Biochemist: The target is a tail-completion protein from an unclassified Caudoviricetes phage, possibly just one domain of it.

Target sequence: MSITSNVQVFELMKSHKIDINDLPFTIQYLQLDYGKGLVAMGVDEDSWVTKTLIRRDQLKSTEVSPFMIDWSVGGQEYYEWVRINKPVTLTVGQLERIQMSIDAAIDAEVQISDSGDHGRYDPEESEWFVNLKESSQFITTYTELR

Starting minibinder sequence: MSAREIYREAAKIANLILKILAKGKVTPEDREELHEAVDVIKDYMESGGDDSGFDAEPVKAIIEVAEEILEENQ

The predicted pose of the binder on its target:
């Protein structure tokens, strides 16, 4: 199994609107089989259960290869695979705290420029400073749309 | 370390977090880099380098977010 196969499976799940965290049982094993589709196996109330997440007839020819004989991950490798590929999300409160840190750095540079203590200094000439301002604006825009 | 330098280090953490958000995932390399950046700034804050009276709230805020990300993505 390759790293590319792992990324492909997460993209398959995303494009088919499958959130692995919304399943009614604890997944222990995940398999992509060209003939069966994407299948999850795990434990529900101490019983081993199997659920087809994506049927083979729901897969496009571009989403699986007939040369992909078998892909699977289970046991400890499954938990590592989920951890590595878990989507990252941030709350509005986390984004606001990130913005607070960015704005403090921006304000500090402006105060130095205004003070004249370091001679002539224009923070706008710094790509670093401009990127910080863009990041702060990104957070403002992003939080306003949510 | 001056207030300016502290805020610059805190902004590095913020940039790391925003890059992670843009990628949509946390890699082992991202965790290592973020953990190291947090350790550096926490060591500075613990050594009592606060004789300037600078506002520590923005620095504490980014440390908290970074630690939340690290705990969630172990």
């Amino acid at each position: 199994m390759s790293i590319t196969s792992n990324v492909q499976v997460f993209e398959l799940m995303k494009s088919h609107k499958i959130d692995i965290n919304d399943l009614p049982f604890t997944i222990q094993y995940l398999q992509l089989d060209y003939g069966k589709g994407l299948v999850a196996m795990g434990v529900d109330e101490d019983s081993w259960v199997t659920k087809t997440l994506i049927r083979r007839d729901q897969l496009k020819s571009t989403e699986v290869s007939p040369f992909m004989i078998d892909w699977s991950v289970g046991g400890q490798e499954y938990y590592e695979w989920v951890r590595i590929n878990k989507p990252v999300t941030l709350t509005v409160g986390q984004l606001e705290r990130i913005q607070m840190s960015i704005d403090a750095a921006i304000d500090a540079e402006v105060q130095i420029s205004d003070s004249g203590d370091h001679g002539r200094y224009d923070p706008e000439e710094s790509e670093w400073f401009v990127n910080l301002k863009e990041s702060s604006q990104f957070i403002t825009t992003y939080t306003e749309l949510r | 370390m001056s207030a300016r330098e502290i805020y610059r280090e805190a902004a590095k953490i913020a940039n790391l977090i925003l890059k992670i958000l843009a990628k949509g995932k946390v890699t082992p390399e991202d965790r290592e880099e973020l953990h190291e950046a947090v350790d550096v700034i926490k060591d500075y804050m613990e050594s009592g380098g606060d004789d300037s009276g600078f506002d520590a709230e923005p620095v504490k805020a980014i440390i908290e977010v970074a630690e939340e990300i690290l705990e969630e993505n172990q």

Where does the binder sit?

Structural biologist: Its first and third helices lie against the target helix carrying Gln94 through Ile112. The site also includes a helical stretch from Trp128 to Tyr142 and a loop around Val88 and Leu90. All structures here are computed, so every effect on binding is a prediction rather than a measurement.

Biochemist: The first trial is E57D/E68D. What happens?

Structural biologist: The pair is predicted to be neutral, so the starting design remains the current lead. Both replacements shorten an acidic side chain in helix 3. The pose shifts, yet Asp57 still grazes the target's Met100, and Asp68 keeps the hydrogen bond to its Gln94.

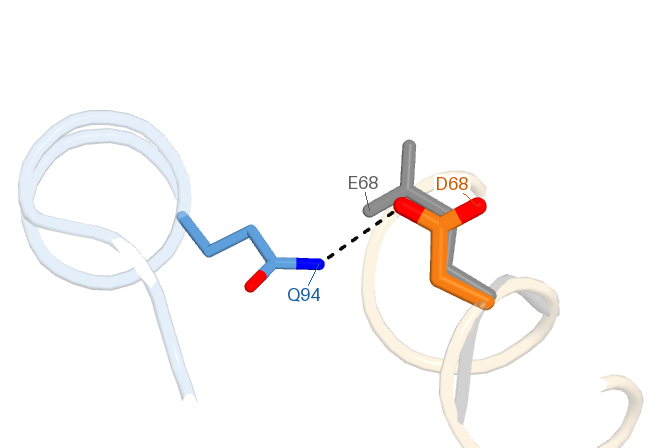
E68D beside target Gln94, with the old binder laid onto the new pose; in the close-ups, old side chains are gray, new ones orange and target residues blue. Throughout, dashed lines are the polar contacts of just the one model drawn; a bond that most other predictions lack is treated as absent in the text.

Biochemist: What about R8V/E64F?

Structural biologist: Predicted binding is weaker, and the pair is dropped. In helix 1, Val8 still touches the target's Trp128 but cannot form Arg8's salt bridge with Glu109. In helix 3, Phe64 rests against the target's Arg97, where Glu64 made a salt bridge. Losing charge pairing may explain the result, though the two losses cannot be separated here.

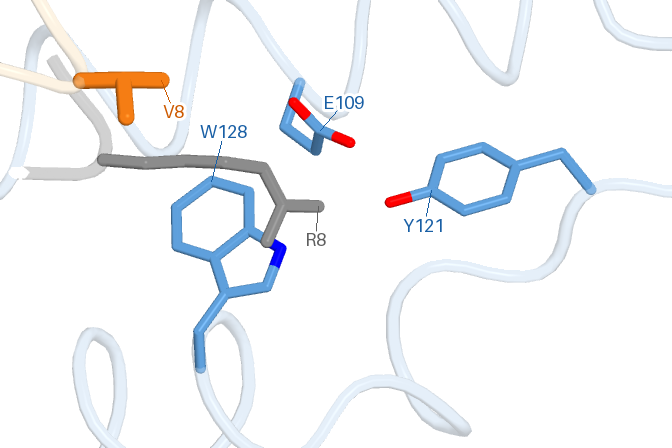
R8V with target Glu109, Tyr121 and Trp128.

Biochemist: How does L21F/K25R fare?

Structural biologist: It is expected to enhance affinity and becomes the current lead. Near the end of helix 1, Leu21 contacts the target's Leu90, while Phe21 also reaches Phe138 and Tyr142. The binder's Ile17 gains Leu90 too. Arg25, in the loop, only brushes the target's Lys86 and Val88, as lysine does. A ring filling out this hydrophobic, aromatic patch is the likelier explanation, although the replacements come together.

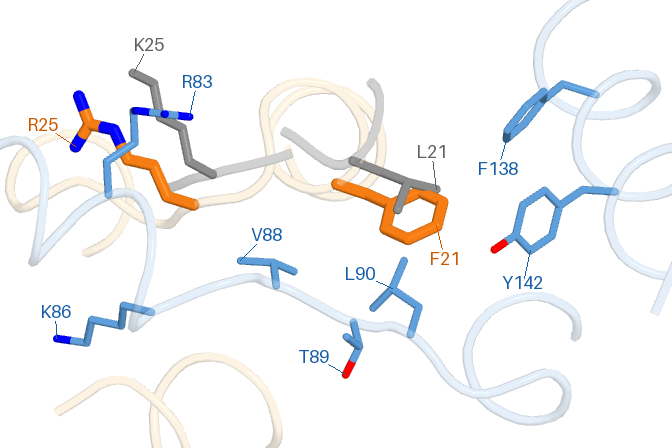
L21F and K25R with target residues including Val88, Leu90, Phe138 and Tyr142.

Biochemist: And R25Q/V65E on that design?

Structural biologist: This is predicted to be strongly deleterious and is not kept. Gln25 settles against the target's Trp81 and Asn85. In helix 3, Glu65 gains a hydrogen bond to Gln94 and a salt bridge with Arg97, but gives up Val65's contact with the target's Ile98. The binder's Ile17 and Ile69 both lose Leu90, and its Glu68 loses a salt bridge with Arg97. The new polar contacts apparently cannot repay the disturbed hydrophobic packing.

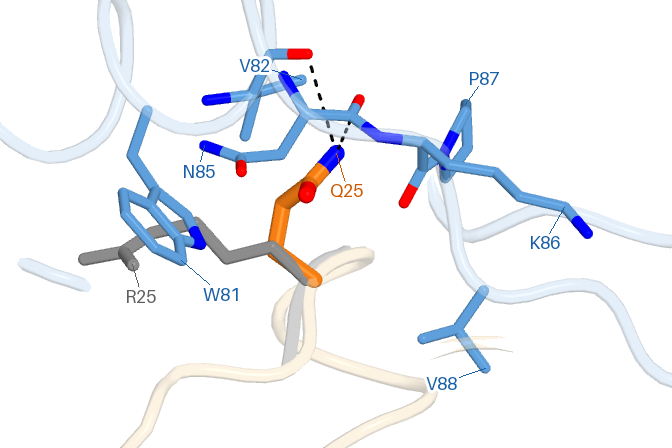
R25Q near target Trp81, Asn85, Lys86 and Val88, with the old binder laid onto the new pose.

Biochemist: What does A61L/E64D do?

Structural biologist: That variant is predicted to bind much more weakly, so the current lead stands. Leu61 keeps alanine's contact with the target's Arg97 and adds Met100, but the binder's Pro58 loses Met100 and its Val26 loses Val88. The shorter Asp64 hardly reaches Arg97, and their salt bridge is absent. Extra bulk at 61 may disturb how helix 3 sits.

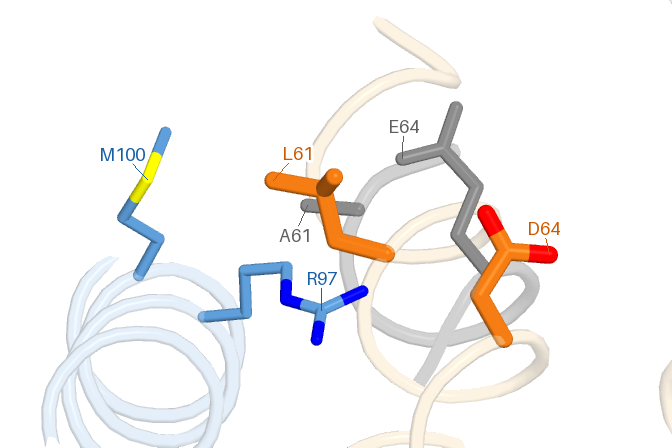
A61L and E64D with target Arg97 and Met100.

Biochemist: Take R4Y/V26M next.

Structural biologist: It is predicted to be beneficial, and both replacements join the current lead. Early in helix 1, Arg4 touches the target's Ile112, forms a salt bridge with Glu109 and hydrogen bonds to Tyr121. Tyr4 instead lies across Ala108, Glu109 and Ile112, with a hydrogen bond to Glu109. The binder's Ala11 and Lys12 also gain Trp128. Met26 has a looser hold on the target's Val88 than valine, so I suspect the gain comes from tyrosine, which offers both a broad ring and a polar tip.

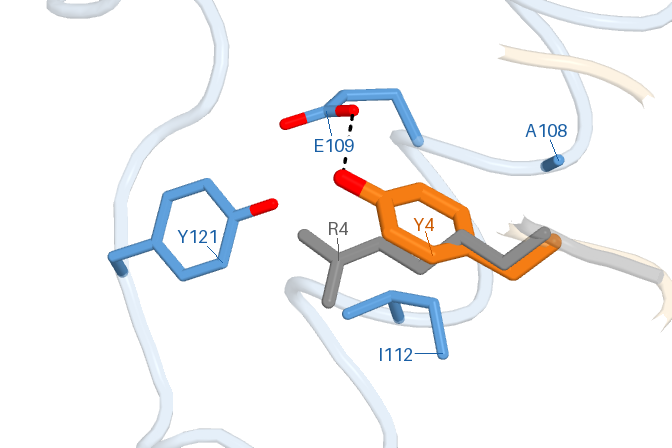
R4Y with target Ala108, Glu109, Ile112 and Tyr121.

Biochemist: Where does A14L/V65A leave things?

Structural biologist: It is expected to reduce affinity sharply and is discarded. In the current lead, Ala14 sits against the target's Ile102, and Val65 against Gln94, Arg97 and Ile98. The variant cannot be placed reliably, so its contacts are unknown. Crowding at 14, a gap at 65, or both could be responsible.

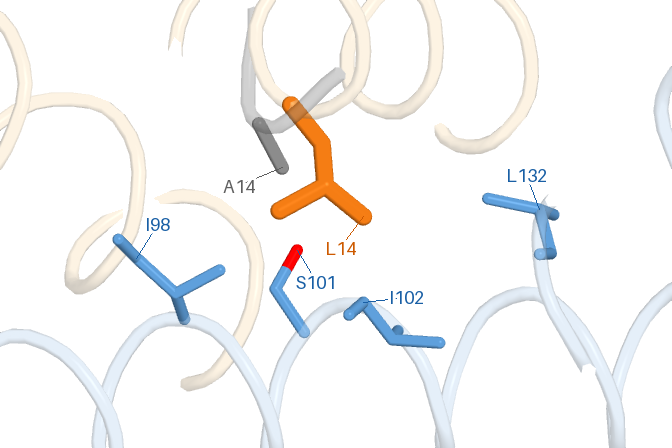
A14L with target Ile98, Ser101, Ile102 and Leu132.

Biochemist: And E57S/V65Y?

Structural biologist: Predicted binding is far weaker, and neither replacement is retained. Ser57 loses glutamate's contact with the target's Met100. Tyr65 touches Gln94 and hydrogen bonds to Arg97, but misses Ile98. Along helix 3, Pro58 loses Met100, Glu64 its salt bridge and Glu68 its hydrogen bond. The ring may be too large for the space valine occupies.

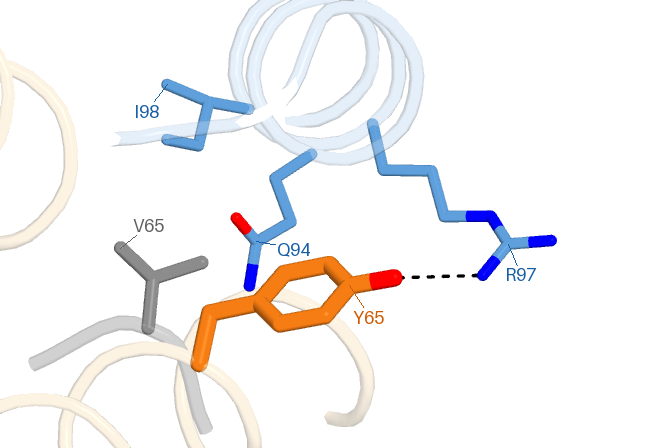
V65Y with target Gln94, Arg97 and Ile98.

Biochemist: What comes of A14I/F21H?

Structural biologist: The combination is predicted to be very harmful, leaving the current lead in place. Ile14 touches the target's Ser101 as well as Ile102, but the neighboring binder residue Ile17 loses Ile98. His21 keeps only Leu90, giving up Thr89, Phe138 and Tyr142. A smaller, more polar ring probably suits that patch poorly, and bulk at 14 may also push helix 1 out of position.

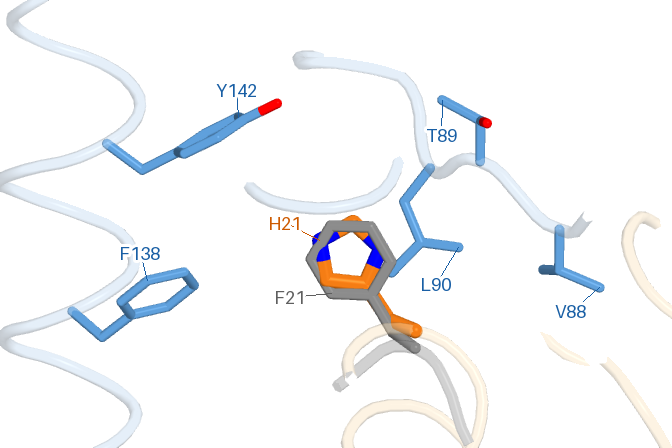
F21H with target Val88, Thr89, Leu90, Phe138 and Tyr142.

Biochemist: How about R25L/A61M?

Structural biologist: It is predicted to be deleterious and is set aside. Arg25 only skims the target's Val88, whereas Leu25 lies against Trp81, Asn85, Lys86 and Pro87. Met61 adds the target's Met100, but Pro58 loses it, just as with Leu61, and Phe21 loses Thr89. The new contacts may come at the expense of better ones.

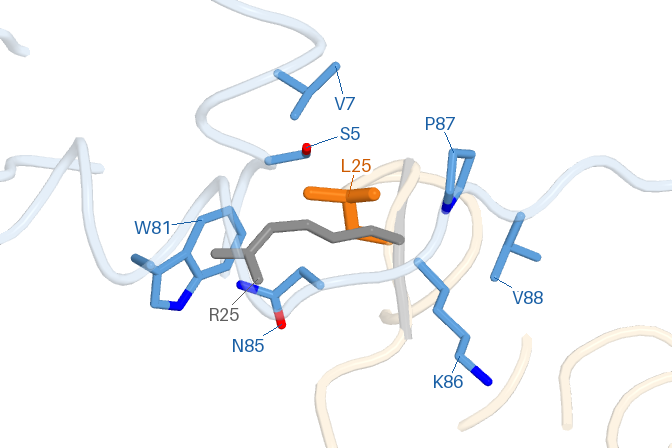
R25L near target Trp81, Asn85, Lys86 and Pro87, with the old binder laid onto the new pose.

Biochemist: What is the outcome for A14G/A22K?

Structural biologist: This variant is predicted to bind more tightly and becomes the current lead. Gly14 gives up alanine's contact with the target's Ile102 and only grazes Ile98. Lys22 reaches the target's Phe138, where alanine has no consistent partner, and the binder's Leu18 gains Phe138 too. Lysine's long hydrocarbon stem can lie against a ring, and glycine may let helix 1 settle closer, despite its usual cost to helix stability. Neither is tested alone.

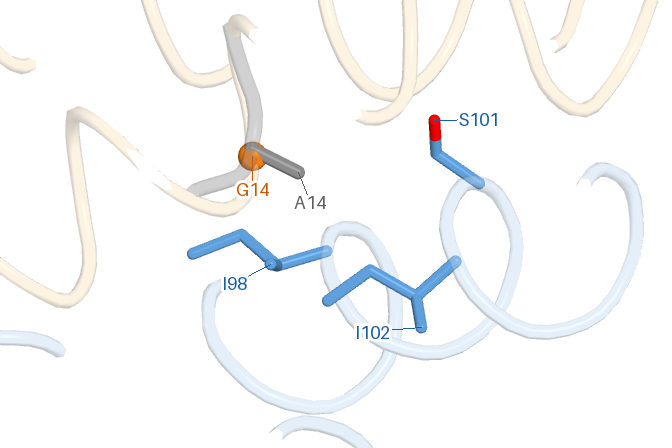
A14G with target Ile98, Ser101 and Ile102.

Biochemist: Now F21V/I69L?

Structural biologist: It is expected to reduce affinity, so it goes no further. Val21 retains the target's Leu90 but loses Thr89, Phe138 and Tyr142. In helix 3, Leu69 contacts Val88 in place of Leu90. Valine seems too short to span the patch, though the shift at 69 may contribute.

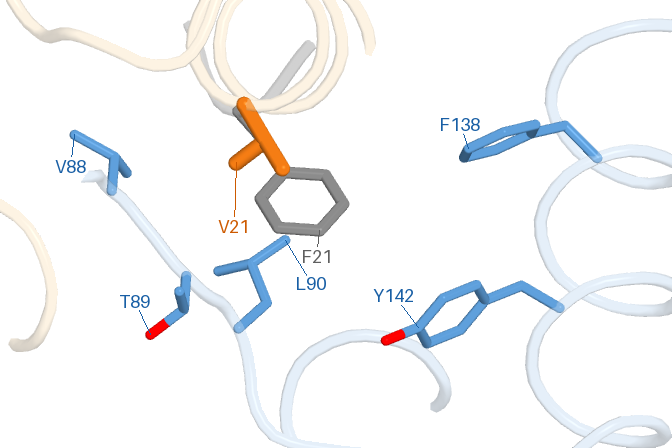
F21V with target Val88, Thr89, Leu90, Phe138 and Tyr142.

Biochemist: And Y4K/F21L?

Structural biologist: Predicted binding is weaker, and the current lead is unchanged. Lys4 touches only the target's Ile112, losing Ala108 and Glu109, and the binder's Tyr7 also loses Ala108. A positive charge here does not guarantee a salt bridge. Leu21 now reaches Leu90, Phe138 and Tyr142, missing just Thr89, so much of the cost may lie at position 4.

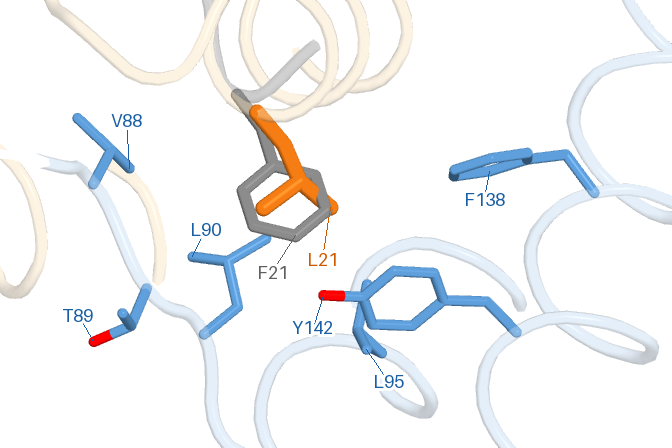
F21L with target residues including Thr89, Leu90, Phe138 and Tyr142.

Biochemist: What does Y7T/I69V give?

Structural biologist: It is predicted to be harmless, without displacing the current lead. In helix 1, Thr7 keeps tyrosine's contacts with the target's Ala104 and Ala105 but loses Ala108. Val69 has only slight contact with Leu90, which isoleucine rests against. Both positions appear to tolerate smaller side chains.

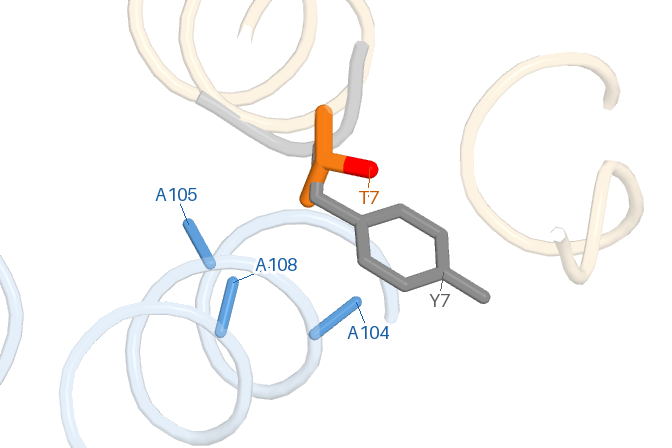
Y7T with target Ala104, Ala105 and Ala108.

Biochemist: Suppose the pair is Y7T/I62V.

Structural biologist: That is predicted to be neutral and is not carried forward. Thr7 again covers the target's Ala104 and Ala105. In helix 3, Val62 preserves isoleucine's contacts with Ile98 and Ser101, so the shorter branched side chain seems sufficient. The binder's Ile69 loses Leu90, while its Ala61 gains Met100.

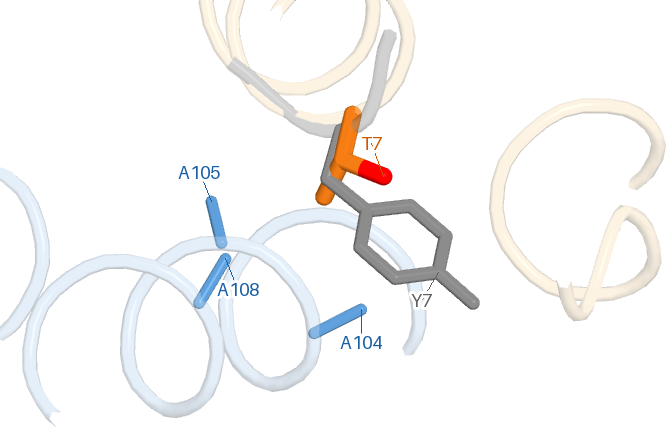
Y7T, in the variant also carrying I62V, with target Ala104, Ala105 and Ala108.

Biochemist: How does I62V/E64G compare?

Structural biologist: Predicted binding is about the same, so the current lead stays. Val62 again holds the target's Ile98 and Ser101, and Gly64 loses the salt bridge with Arg97. That bridge therefore looks dispensable here, which suggests the earlier losses with Phe64 and Asp64 may owe more to their partners, R8V and A61L.

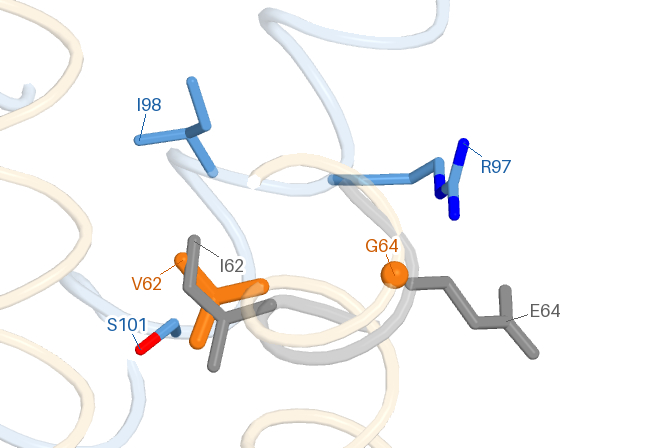
I62V and E64G with target Arg97, Ile98 and Ser101.

Biochemist: What about A11R/L18A?

Structural biologist: It is predicted to be severely deleterious and is rejected. In the current lead, Ala11 sits against the target's Trp128, while Leu18 nestles among Ile98, Ser135, Phe138 and Ile139. No dependable arrangement emerges for the variant. Alanine could leave a hydrophobic cavity at 18, and arginine could crowd Trp128, but these remain inferences.

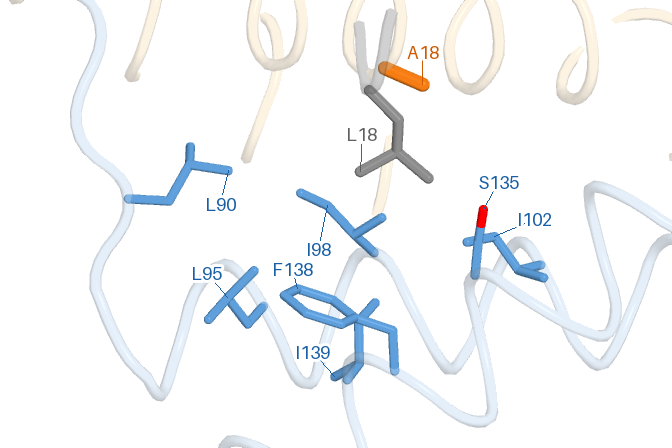
L18A with target residues including Ile98, Ser135, Phe138 and Ile139.

Biochemist: Which design is best overall?

Structural biologist: The one carrying R4Y/A14G/L21F/A22K/K25R/V26M. It is predicted to bind much more tightly than the starting design, with a confidently modeled interface.

Final sequence: MSAYEIYREAAKIGNLILKIFKKGRMTPEDREELHEAVDVIKDYMESGGDDSGFDAEPVKAIIEVAEEILEENQ

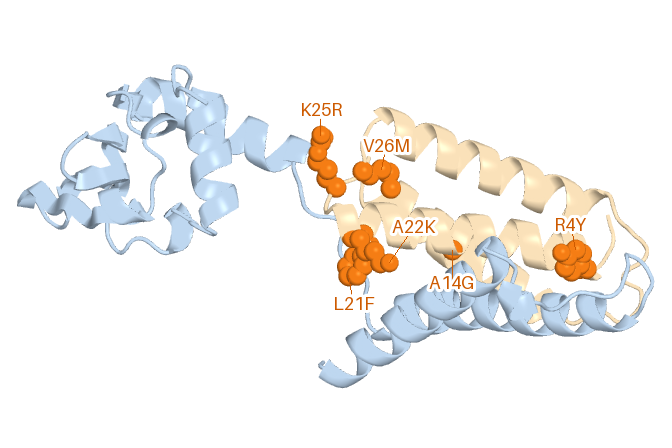
The final complex, with the target pale blue, the binder pale orange and side chains that differ from the start as orange spheres.

Biochemist: So what does this target want from a binder?

Structural biologist: The predictions favor a hydrophobic center, with the binder's Ile17, Leu18 and Phe21 covering the target's Leu90, Ile98, Phe138 and Tyr142, and Lys22 alongside Phe138. On helix 3, they favor valine at 65 and isoleucine or valine at 62, both against Ile98. Early in helix 1, they favor Tyr4 over the target's Ala108 and Ile112, with Arg8 paired to Glu109.

Small residues look preferable at binder positions 14 and 61, and perhaps 11, while 7, 64 and 69 tolerate some trimming. The predictions argue against shrinking 18, putting histidine or valine at 21, or making 65 charged, bulky or tiny. Extra contacts from position 25 bring no predicted advantage. Since replacements always come in pairs, these preferences are firmest where several trials agree, as at 21 and 65.